# Antibody variants against molybdopterin synthase sulfur carrier subunit

The target was the molybdopterin synthase sulfur carrier subunit from Actinomycetes.

Target sequence: MGATVFLPQALQADSGGVAKVDIPLGDGGTLPLSGVLDELASRHPRLNQRIRDEQGRLRRFVNVYVDSDECRALSGLDTPVTNGSEVRVMPSVAGG

Starting antibody Fv, numbered sequentially along each chain: VH: QVQLVQSGAEVKKPGASVKVSCKASGYTFTDHPMNWVRQATGQGLEWMGWMNPKFDRTGYAQKFQGRVTMTRNTSISTAYMELSSLRSEDTAVYYCARNEEARNGDHYPGMDVWGQGTTVTVSS VL: QSVLTQPPSVSAAPGQKVTISCSGSSSNIGVYSVYWYQQLPGTAPKLLIYSNDERASGIPDRFSGSKSGTSATLGITGLQTGDEADYYCGTLDMSSLHGHVFGGGTKLTVL

Predicted starting complex, target first:
Amino acid sequence: MGATVFLPQALQADSGGVAKVDIPLGDGGTLPLSGVLDELASRHPRLNQRIRDEQGRLRRFVNVYVDSDECRALSGLDTPVTNGSEVRVMPSVAGG
Amino acid sequence: QVQLVQSGAEVKKPGASVKVSCKASGYTFTDHPMNWVRQATGQGLEWMGWMNPKFDRTGYAQKFQGRVTMTRNTSISTAYMELSSLRSEDTAVYYCARNEEARNGDHYPGMDVWGQGTTVTVSS
Amino acid sequence: QSVLTQPPSVSAAPGQKVTISCSGSSSNIGVYSVYWYQQLPGTAPKLLIYSNDERASGIPDRFSGSKSGTSATLGITGLQTGDEADYYCGTLDMSSLHGHVFGGGTKLTVL
Repeated sequence: MGATVFLPQALQADSGGVAKVDIPLGDGGTLPLSGVLDELASRHPRLNQRIRDEQGRLRRFVNVYVDSDECRALSGLDTPVTNGSEVRVMPSVAGG
Repeated sequence: QVQLVQSGAEVKKPGASVKVSCKASGYTFTDHPMNWVRQATGQGLEWMGWMNPKFDRTGYAQKFQGRVTMTRNTSISTAYMELSSLRSEDTAVYYCARNEEARNGDHYPGMDVWGQGTTVTVSS
Repeated sequence: QSVLTQPPSVSAAPGQKVTISCSGSSSNIGVYSVYWYQQLPGTAPKLLIYSNDERASGIPDRFSGSKSGTSATLGITGLQTGDEADYYCGTLDMSSLHGHVFGGGTKLTVL
């Protein structure tokens, strides 16, 4: 049981060609979003470089949704991700 | 100077509703989520919920789910907390407290600025 | 709810040192930064320590914070009578999705 990370086609070259990656959440069933992305990074380091900078911060033009909400509307990288959650990585065209 | 100024004291009967306002000044209102925290006399702090004014997004403590509504009016930099179906145990001081700005997905910060508090008394 | 445990009171003489503990779990202190708040009598809480061990602006260096595992500690040295207050720890909790949790508070008396 865990969360599923969904990737746009533009990032799939960096995930070994997969559109989704299942992330186990352990016995507690919850990780902060940063923990989900850390597990993703251990499996696909190049993908992580497209999502976060060297300091571990989300890149400005990358949106990460936890279910239906972009994480900056919630608690950012501290946003809890639970079993059955969908995490969607999407490029932002609205860049600020 | 960053400041949160809350509406005045309220006296209510059981079953009524109360709406407390919190007017922000000295900063960009939409860059800082707003929390509501209450404190009954002689008791500790109790977090009620959180509202992100940029995205109009809320999260409520389970205890208050269904009874609390947190809103805002960005044109006047004001947050609101409405608590319905009041009971005597809702008698408390209600605080608004903003979060420090989270930078680009950084860790969620603490509550760096607090309002003066609004006393709500629920009695029959 | 108070999911973080603090002693209800501590006391010491002026000039002495106290520590205030805050005990949590792997769903809160174990994964999130801890904050400390001071509440002087009749006033709103004030941020004292953020990010486990960083002092808020204007807070003297005799206040310190630390975190280890699922516990956090506020240290106060050189106690002054003006330090008499209630002290609260706070952090995020994964089980609450969007919420802060507070400790029950510790009343500091300077005798």

All structures and binding effects described here were predicted by computation, and none was measured in an experiment.

## Heavy-chain N104Y

Heavy-chain Asn104, in CDR-H3, hydrogen-bonded to target Arg72 and the backbone of target Leu58. Changing it to tyrosine left predicted binding about the same, and the starting sequence remained the working design. The ring rested against target Arg60 and Arg72, while heavy-chain Asn52 gained a hydrogen bond to the Arg72 backbone. These contacts probably offset the lost bonds.

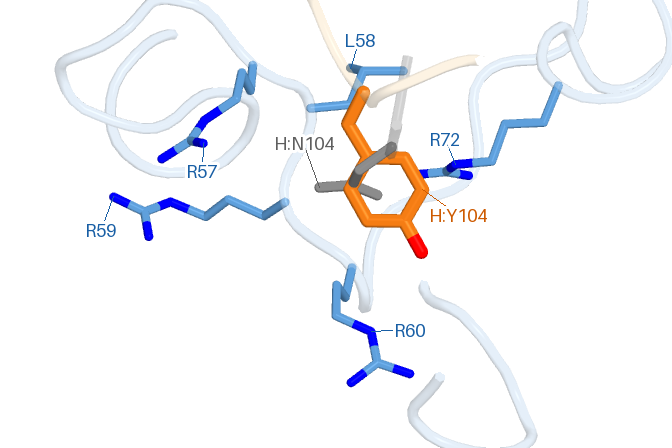
Heavy-chain N104Y, with the old side chain in gray, the new one in orange, and target residues including Leu58, Arg60 and Arg72 in blue. In every panel, a dashed line is a polar contact in that particular model; some don't hold up in repeat predictions, and the text doesn't count them.

## Heavy-chain H107N

Asparagine replaced heavy-chain His107, a CDR-H3 residue that lay against target Asp78 and hydrogen-bonded to it. This candidate was predicted to bind far more weakly and was set aside. It had no reliable pose. Asparagine can also donate a hydrogen bond, so the reach or shape of the histidine ring may have mattered.

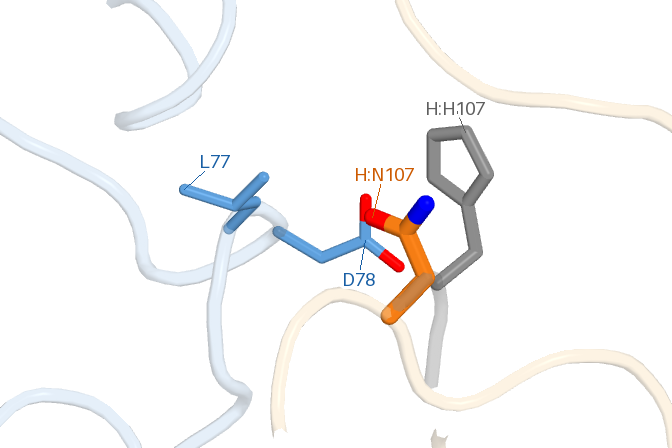
Heavy-chain H107N beside target Leu77 and Asp78.

## Heavy-chain R57Q + Y108L

Heavy-chain Arg57 in CDR-H2 formed a salt bridge with target Asp69, while heavy-chain Tyr108 in CDR-H3 touched target Ser75 and bonded through its backbone to Asp78. With glutamine and leucine in their respective places, the modelled interface deteriorated sharply, and neither change was kept. The antibody could not be placed with confidence, and the cost of losing the charge could not be separated from that of losing the ring.

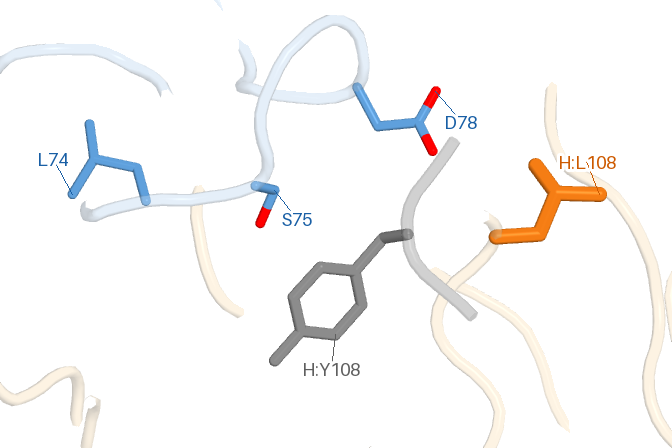
Heavy-chain Y108L, laid onto the earlier design's pose, near target Leu74, Ser75 and Asp78.

## Light-chain L92N

Light-chain Leu92, in CDR-L3, packed against target Asp78. An asparagine here was predicted to diminish binding, so leucine stayed. No dependable pose emerged, but the two side chains are similar in size, suggesting that the position needed leucine's nonpolar surface despite its charged neighbour.

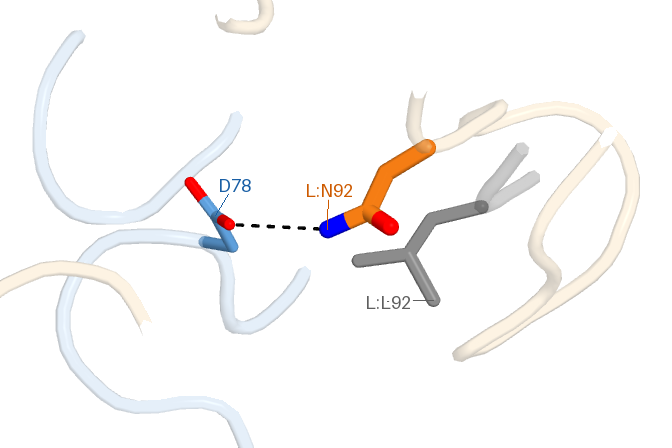
Light-chain L92N next to target Asp78.

## Light-chain Y32F + L97S

Light-chain Tyr32 in CDR-L1 lay against target Pro32 and Asp78 and hydrogen-bonded to the Asp78 backbone; light-chain Leu97 in CDR-L3 grazed target Pro80. Changing them to phenylalanine and serine gave a candidate predicted to bind more weakly, and it was dropped. Its binding geometry was uncertain. The missing tyrosine hydroxyl, the loss of nonpolar surface near Pro80, or both could have been responsible.

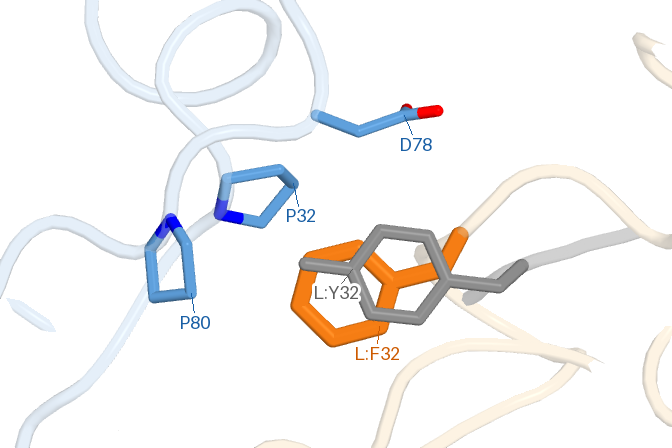
Light-chain Y32F with target Pro32, Asp78 and Pro80.

## Heavy-chain G105V

Heavy-chain Gly105 in CDR-H3 shared a backbone hydrogen bond with target Leu77. Valine was predicted to diminish binding greatly, and glycine was retained. There was no trustworthy pose to inspect, though a branched side chain could have crowded this close approach or restricted the bend of the loop.

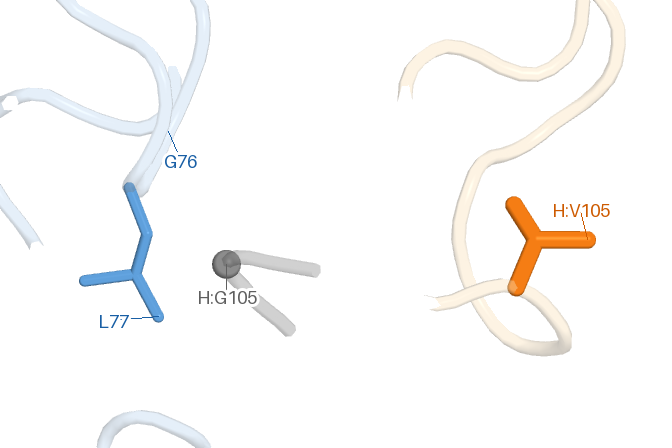
Heavy-chain G105V, laid onto the earlier design's pose, beside target Gly76 and Leu77.

## Light-chain M94T

Threonine replaced light-chain Met94, which reached from CDR-L3 to target Thr30 and Leu31. The modelled interface improved, and this candidate became the working design.

Thr94 touched only target Thr30. Elsewhere, heavy-chain Asn52 gained a hydrogen bond to the target Arg72 backbone and heavy-chain His107 settled against target Leu77, while heavy-chain Gly105 lost its bond to Leu77. The shorter side chain may have let the antibody seat more comfortably overall.

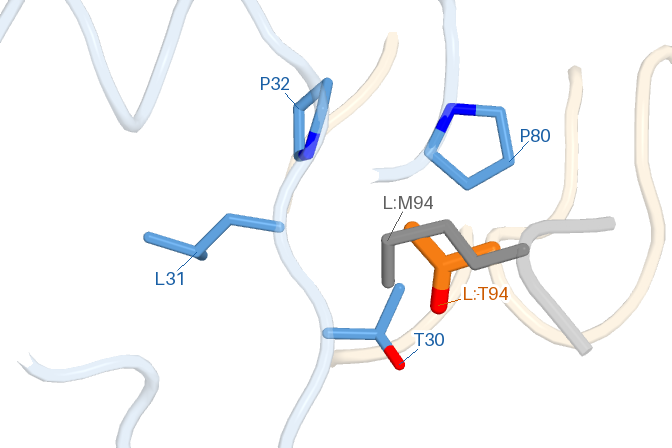
Light-chain M94T near target Thr30, Leu31 and Pro32.

## Heavy-chain D106I

In the working design, heavy-chain Asp106 of CDR-H3 contacted target Arg57, Leu58 and Leu77, hydrogen-bonding to the backbones of both leucines. With isoleucine there, the antibody was predicted to bind more weakly, and the change was discarded.

Ile106 kept only the contact with target Arg57. Heavy-chain His107 lost its packing against target Leu77 and its bond to Asp78, and heavy-chain Tyr108 lost a bond to the target Arg72 backbone. The branched, nonpolar side chain probably displaced this stretch of the loop.

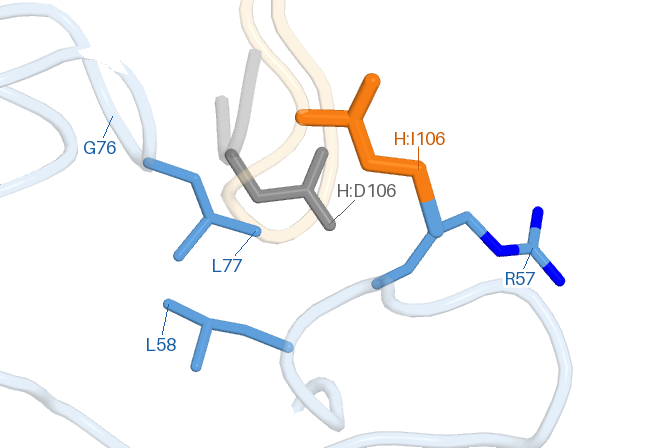
Heavy-chain D106I among target Arg57, Leu58 and Leu77.

## Heavy-chain F55K + E101D

Heavy-chain Phe55 in CDR-H2 rested on target Arg72 and Ala73, whereas heavy-chain Glu101 in CDR-H3 had no consistent partner. Changing them to lysine and aspartate was predicted to boost binding, and both were carried forward.

The pose shifted. Lys55 formed a salt bridge with target Asp69 and a hydrogen bond to the Ser68 backbone, while Asp101 only brushed target Arg72. Heavy-chain Arg57 gained packing against target Asp69, and heavy-chain Gly105 and Tyr108 gained backbone bonds to target Leu58 and Ser75, respectively. The bonds from heavy-chain Asn52 and Tyr108 to the target Arg72 backbone disappeared, as did the packing of heavy-chain Asp106 against target Leu77. Lysine's charge pairing was a plausible source of the gain, but neither change was tested alone.

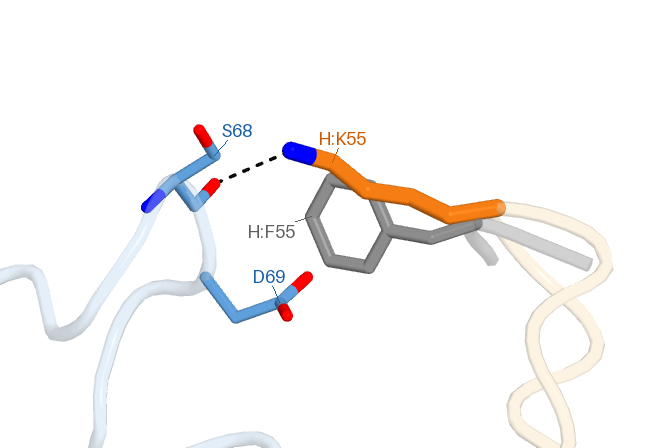
Heavy-chain F55K near target Ser68 and Asp69, with the earlier binder laid onto the candidate's pose.

## Heavy-chain D106G

Heavy-chain Asp106 now lay against target Arg57 and shared a backbone hydrogen bond with target Leu77. The glycine candidate was predicted to bind more tightly and became the working design. The backbone bond survived, although the contact with target Arg57 went and heavy-chain Arg57 stopped packing against target Asp69. The main chain seemed to be the useful part here, and glycine may have let it fit with less strain.

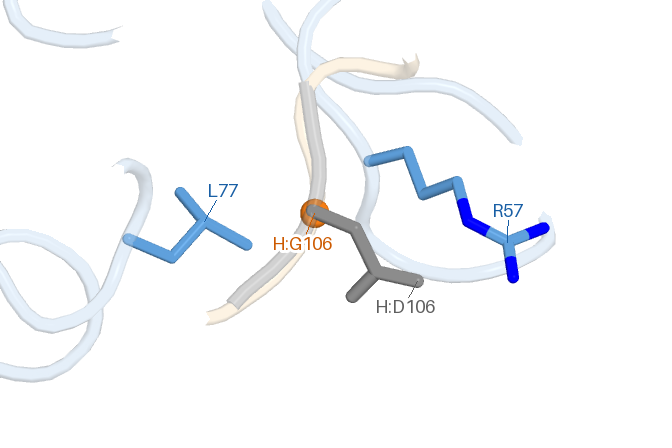
Heavy-chain D106G with target Arg57 and Leu77.

## Heavy-chain G106Y

Tyrosine replaced heavy-chain Gly106, whose contact was the backbone bond to target Leu77. The modelled interface deteriorated markedly, so glycine stayed. Tyr106 kept that bond and added packing against target Gly56, Arg57 and Leu77, so the contacts did not explain the result. Together with the isoleucine candidate, it suggested that bulk here carried a cost.

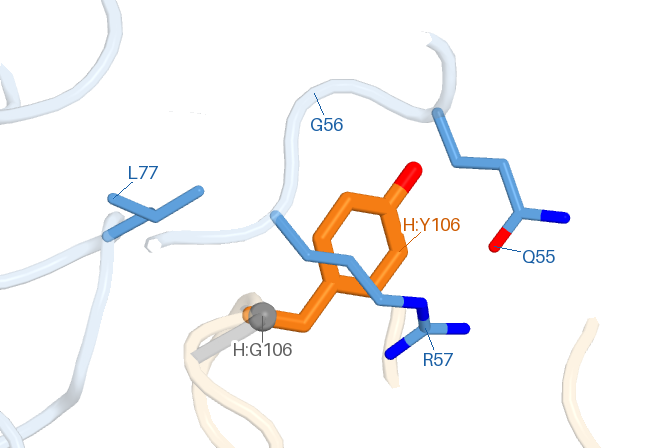
Heavy-chain G106Y beside target Gly56, Arg57 and Leu77.

## Heavy-chain K55F + H107G

Heavy-chain Lys55, bonded to target Ser68 and Asp69, reverted to phenylalanine, and heavy-chain His107, which touched target Leu77 and hydrogen-bonded to Asp78, became glycine. The pair was predicted to diminish binding severely and was not adopted. Phe55 rested on target Ala73, and Gly107 only skimmed target Ser75, Leu77 and Asp78. Each change removed a polar contact with a target aspartate, so either could have contributed.

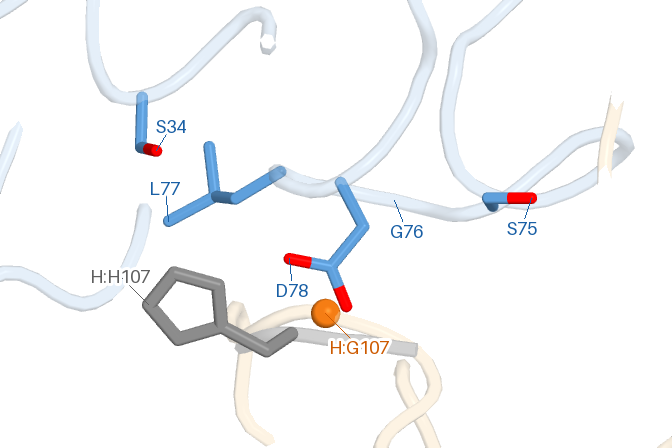
Heavy-chain H107G near target Ser75, Leu77 and Asp78.

## Heavy-chain G105P + H107G

Proline replaced heavy-chain Gly105, then backbone-bonded to target Leu58, and glycine replaced heavy-chain His107, the partner of target Leu77 and Asp78. The candidate was predicted to bind much more weakly, leaving the working design unchanged. No convincing pose was found. Proline restricts the backbone and lacks an amide hydrogen, which may have disrupted the loop, but losing the histidine might have been enough.

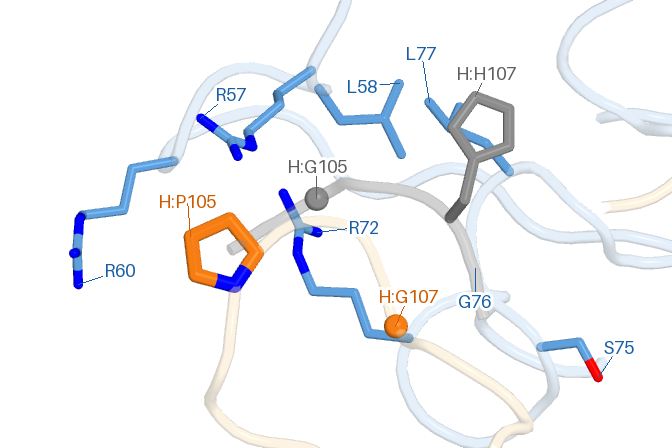
Heavy-chain G105P + H107G, laid onto the earlier design's pose, with target residues including Leu58, Arg72 and Leu77.

## Heavy-chain R57L + D101E

Heavy-chain Arg57, salt-bridged to target Asp69, became leucine, and heavy-chain Asp101, in glancing contact with target Arg72, returned to glutamate. Together they improved the modelled interface and entered the working design.

Leu57 had no persistent target contact, and Glu101 still only grazed Arg72. Heavy-chain Lys55, however, gained a hydrogen bond to target Ser68 and packing against Asp69. Removing a neighbouring positive charge may have given the lysine better access, though the two changes were not separated.

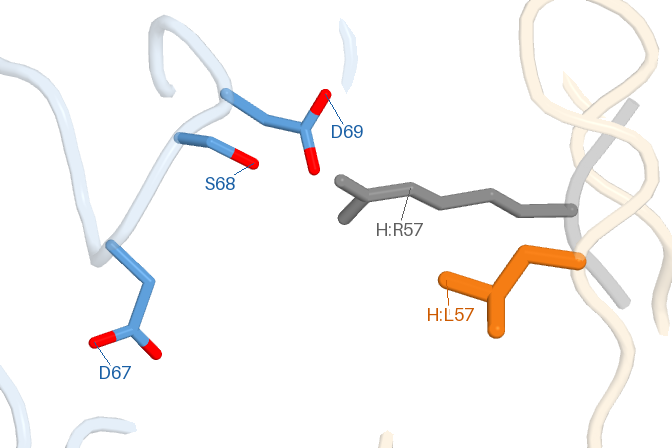
Heavy-chain R57L with target Asp67, Ser68 and Asp69.

## Heavy-chain K55F + light-chain T94L

Heavy-chain Lys55 engaged target Ser68 and Asp69, and light-chain Thr94 touched target Thr30. When they became phenylalanine and leucine, the modelled interface deteriorated steeply, and both changes were dropped.

Phe55 again lay on target Ala73, and Leu94 spread across target Thr30, Leu31 and Pro32. Light-chain Tyr32 and His98 gained hydrogen bonds to target Asp78 and Ser75, respectively. However, heavy-chain Ala102 and Tyr108 lost backbone bonds to target Arg72 and Ser75, and heavy-chain Asn104 lost its packing against target Arg57. The missing salt bridge, the larger light-chain residue, or both may have unsettled CDR-H3.

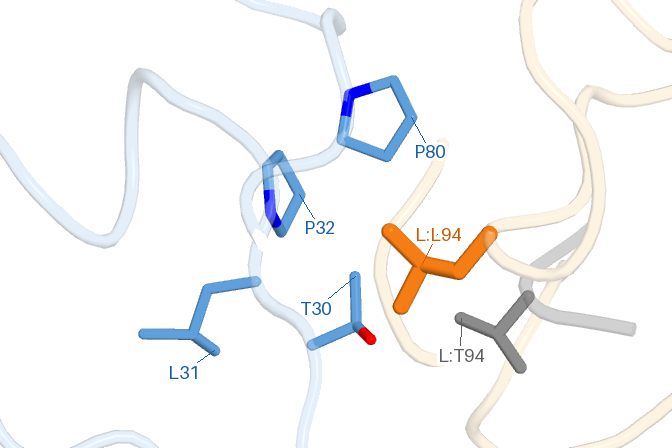
Light-chain T94L beside target Thr30, Leu31 and Pro32.

## Heavy-chain N104W

Heavy-chain Asn104 lay against target Arg57 in the working design. Tryptophan was predicted to diminish binding drastically, so asparagine remained. The candidate had no well-defined pose. Since tyrosine had been tolerated earlier, either the larger ring was too much or the shifted pose may have left less room.

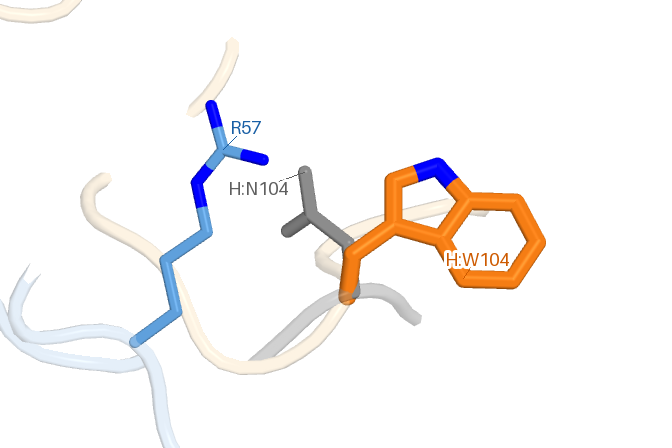
Heavy-chain N104W next to target Arg57.

## Light-chain L97V

Valine replaced light-chain Leu97, which by now packed against target Pro80. Predicted binding was essentially unchanged, and the working design kept leucine. Val97 also reached Pro80, suggesting that either aliphatic side chain could cover the proline ring.

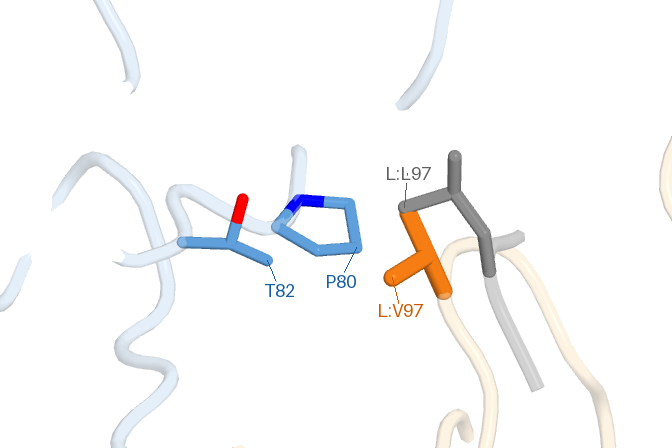
Light-chain L97V near target Pro80 and Thr82.

## Heavy-chain F55K + R57L + D106G + light-chain M94T

The best design overall combined these changes, with heavy-chain Glu101 back as it began. It was predicted to bind far more tightly than the starting antibody, and its interface was modelled with confidence.

Final sequence: VH: QVQLVQSGAEVKKPGASVKVSCKASGYTFTDHPMNWVRQATGQGLEWMGWMNPKKDLTGYAQKFQGRVTMTRNTSISTAYMELSSLRSEDTAVYYCARNEEARNGGHYPGMDVWGQGTTVTVSS VL: QSVLTQPPSVSAAPGQKVTISCSGSSSNIGVYSVYWYQQLPGTAPKLLIYSNDERASGIPDRFSGSKSGTSATLGITGLQTGDEADYYCGTLDTSSLHGHVFGGGTKLTVL

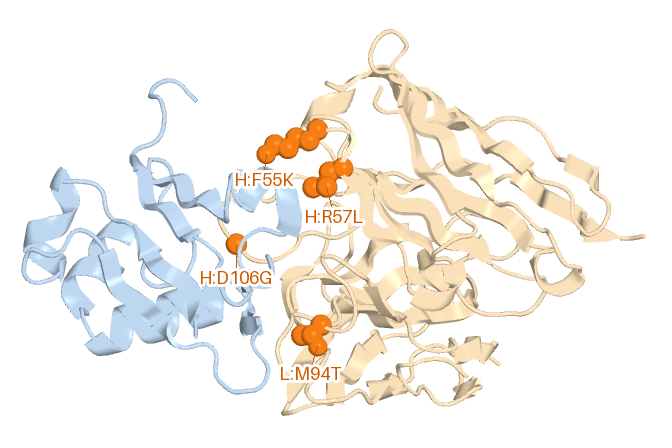
The whole final complex, with the target in pale blue, the antibody in pale orange, and side chains that differ from the start as orange spheres.

## What the predictions favored

The predictions favored a CDR-H3 that ran close along the target's main chain, with heavy-chain Ala102, Gly105, Gly106 and Tyr108 making backbone bonds to target Arg72, Leu58, Leu77 and Ser75, respectively. Glycine was preferred at heavy-chain 105 and 106. Target Asp78 was the hub, surrounded by heavy-chain His107 and Tyr108 and light-chain Tyr32, Ser33 and Leu92. Single changes supported keeping the histidine and the nonpolar leucine; the case for the tyrosines rested on paired changes.

Around that core, the models favored lysine at heavy-chain 55, facing target Ser68 and Asp69, with uncharged leucine at heavy-chain 57, though neither was isolated. A compact threonine suited light-chain 94 against target Thr30, and leucine or valine served at light-chain 97 against target Pro80. Light-chain Glu54 paired with target Arg57, and light-chain His98 touched target Leu74 and Pro80, but neither was varied.

The predictions argued against bulky or branched side chains at heavy-chain 105 and 106, tryptophan at heavy-chain 104, and shortening heavy-chain His107. Extra packing alone was a poor guide: at heavy-chain 106 and light-chain 94, the favored residue was the smallest tried.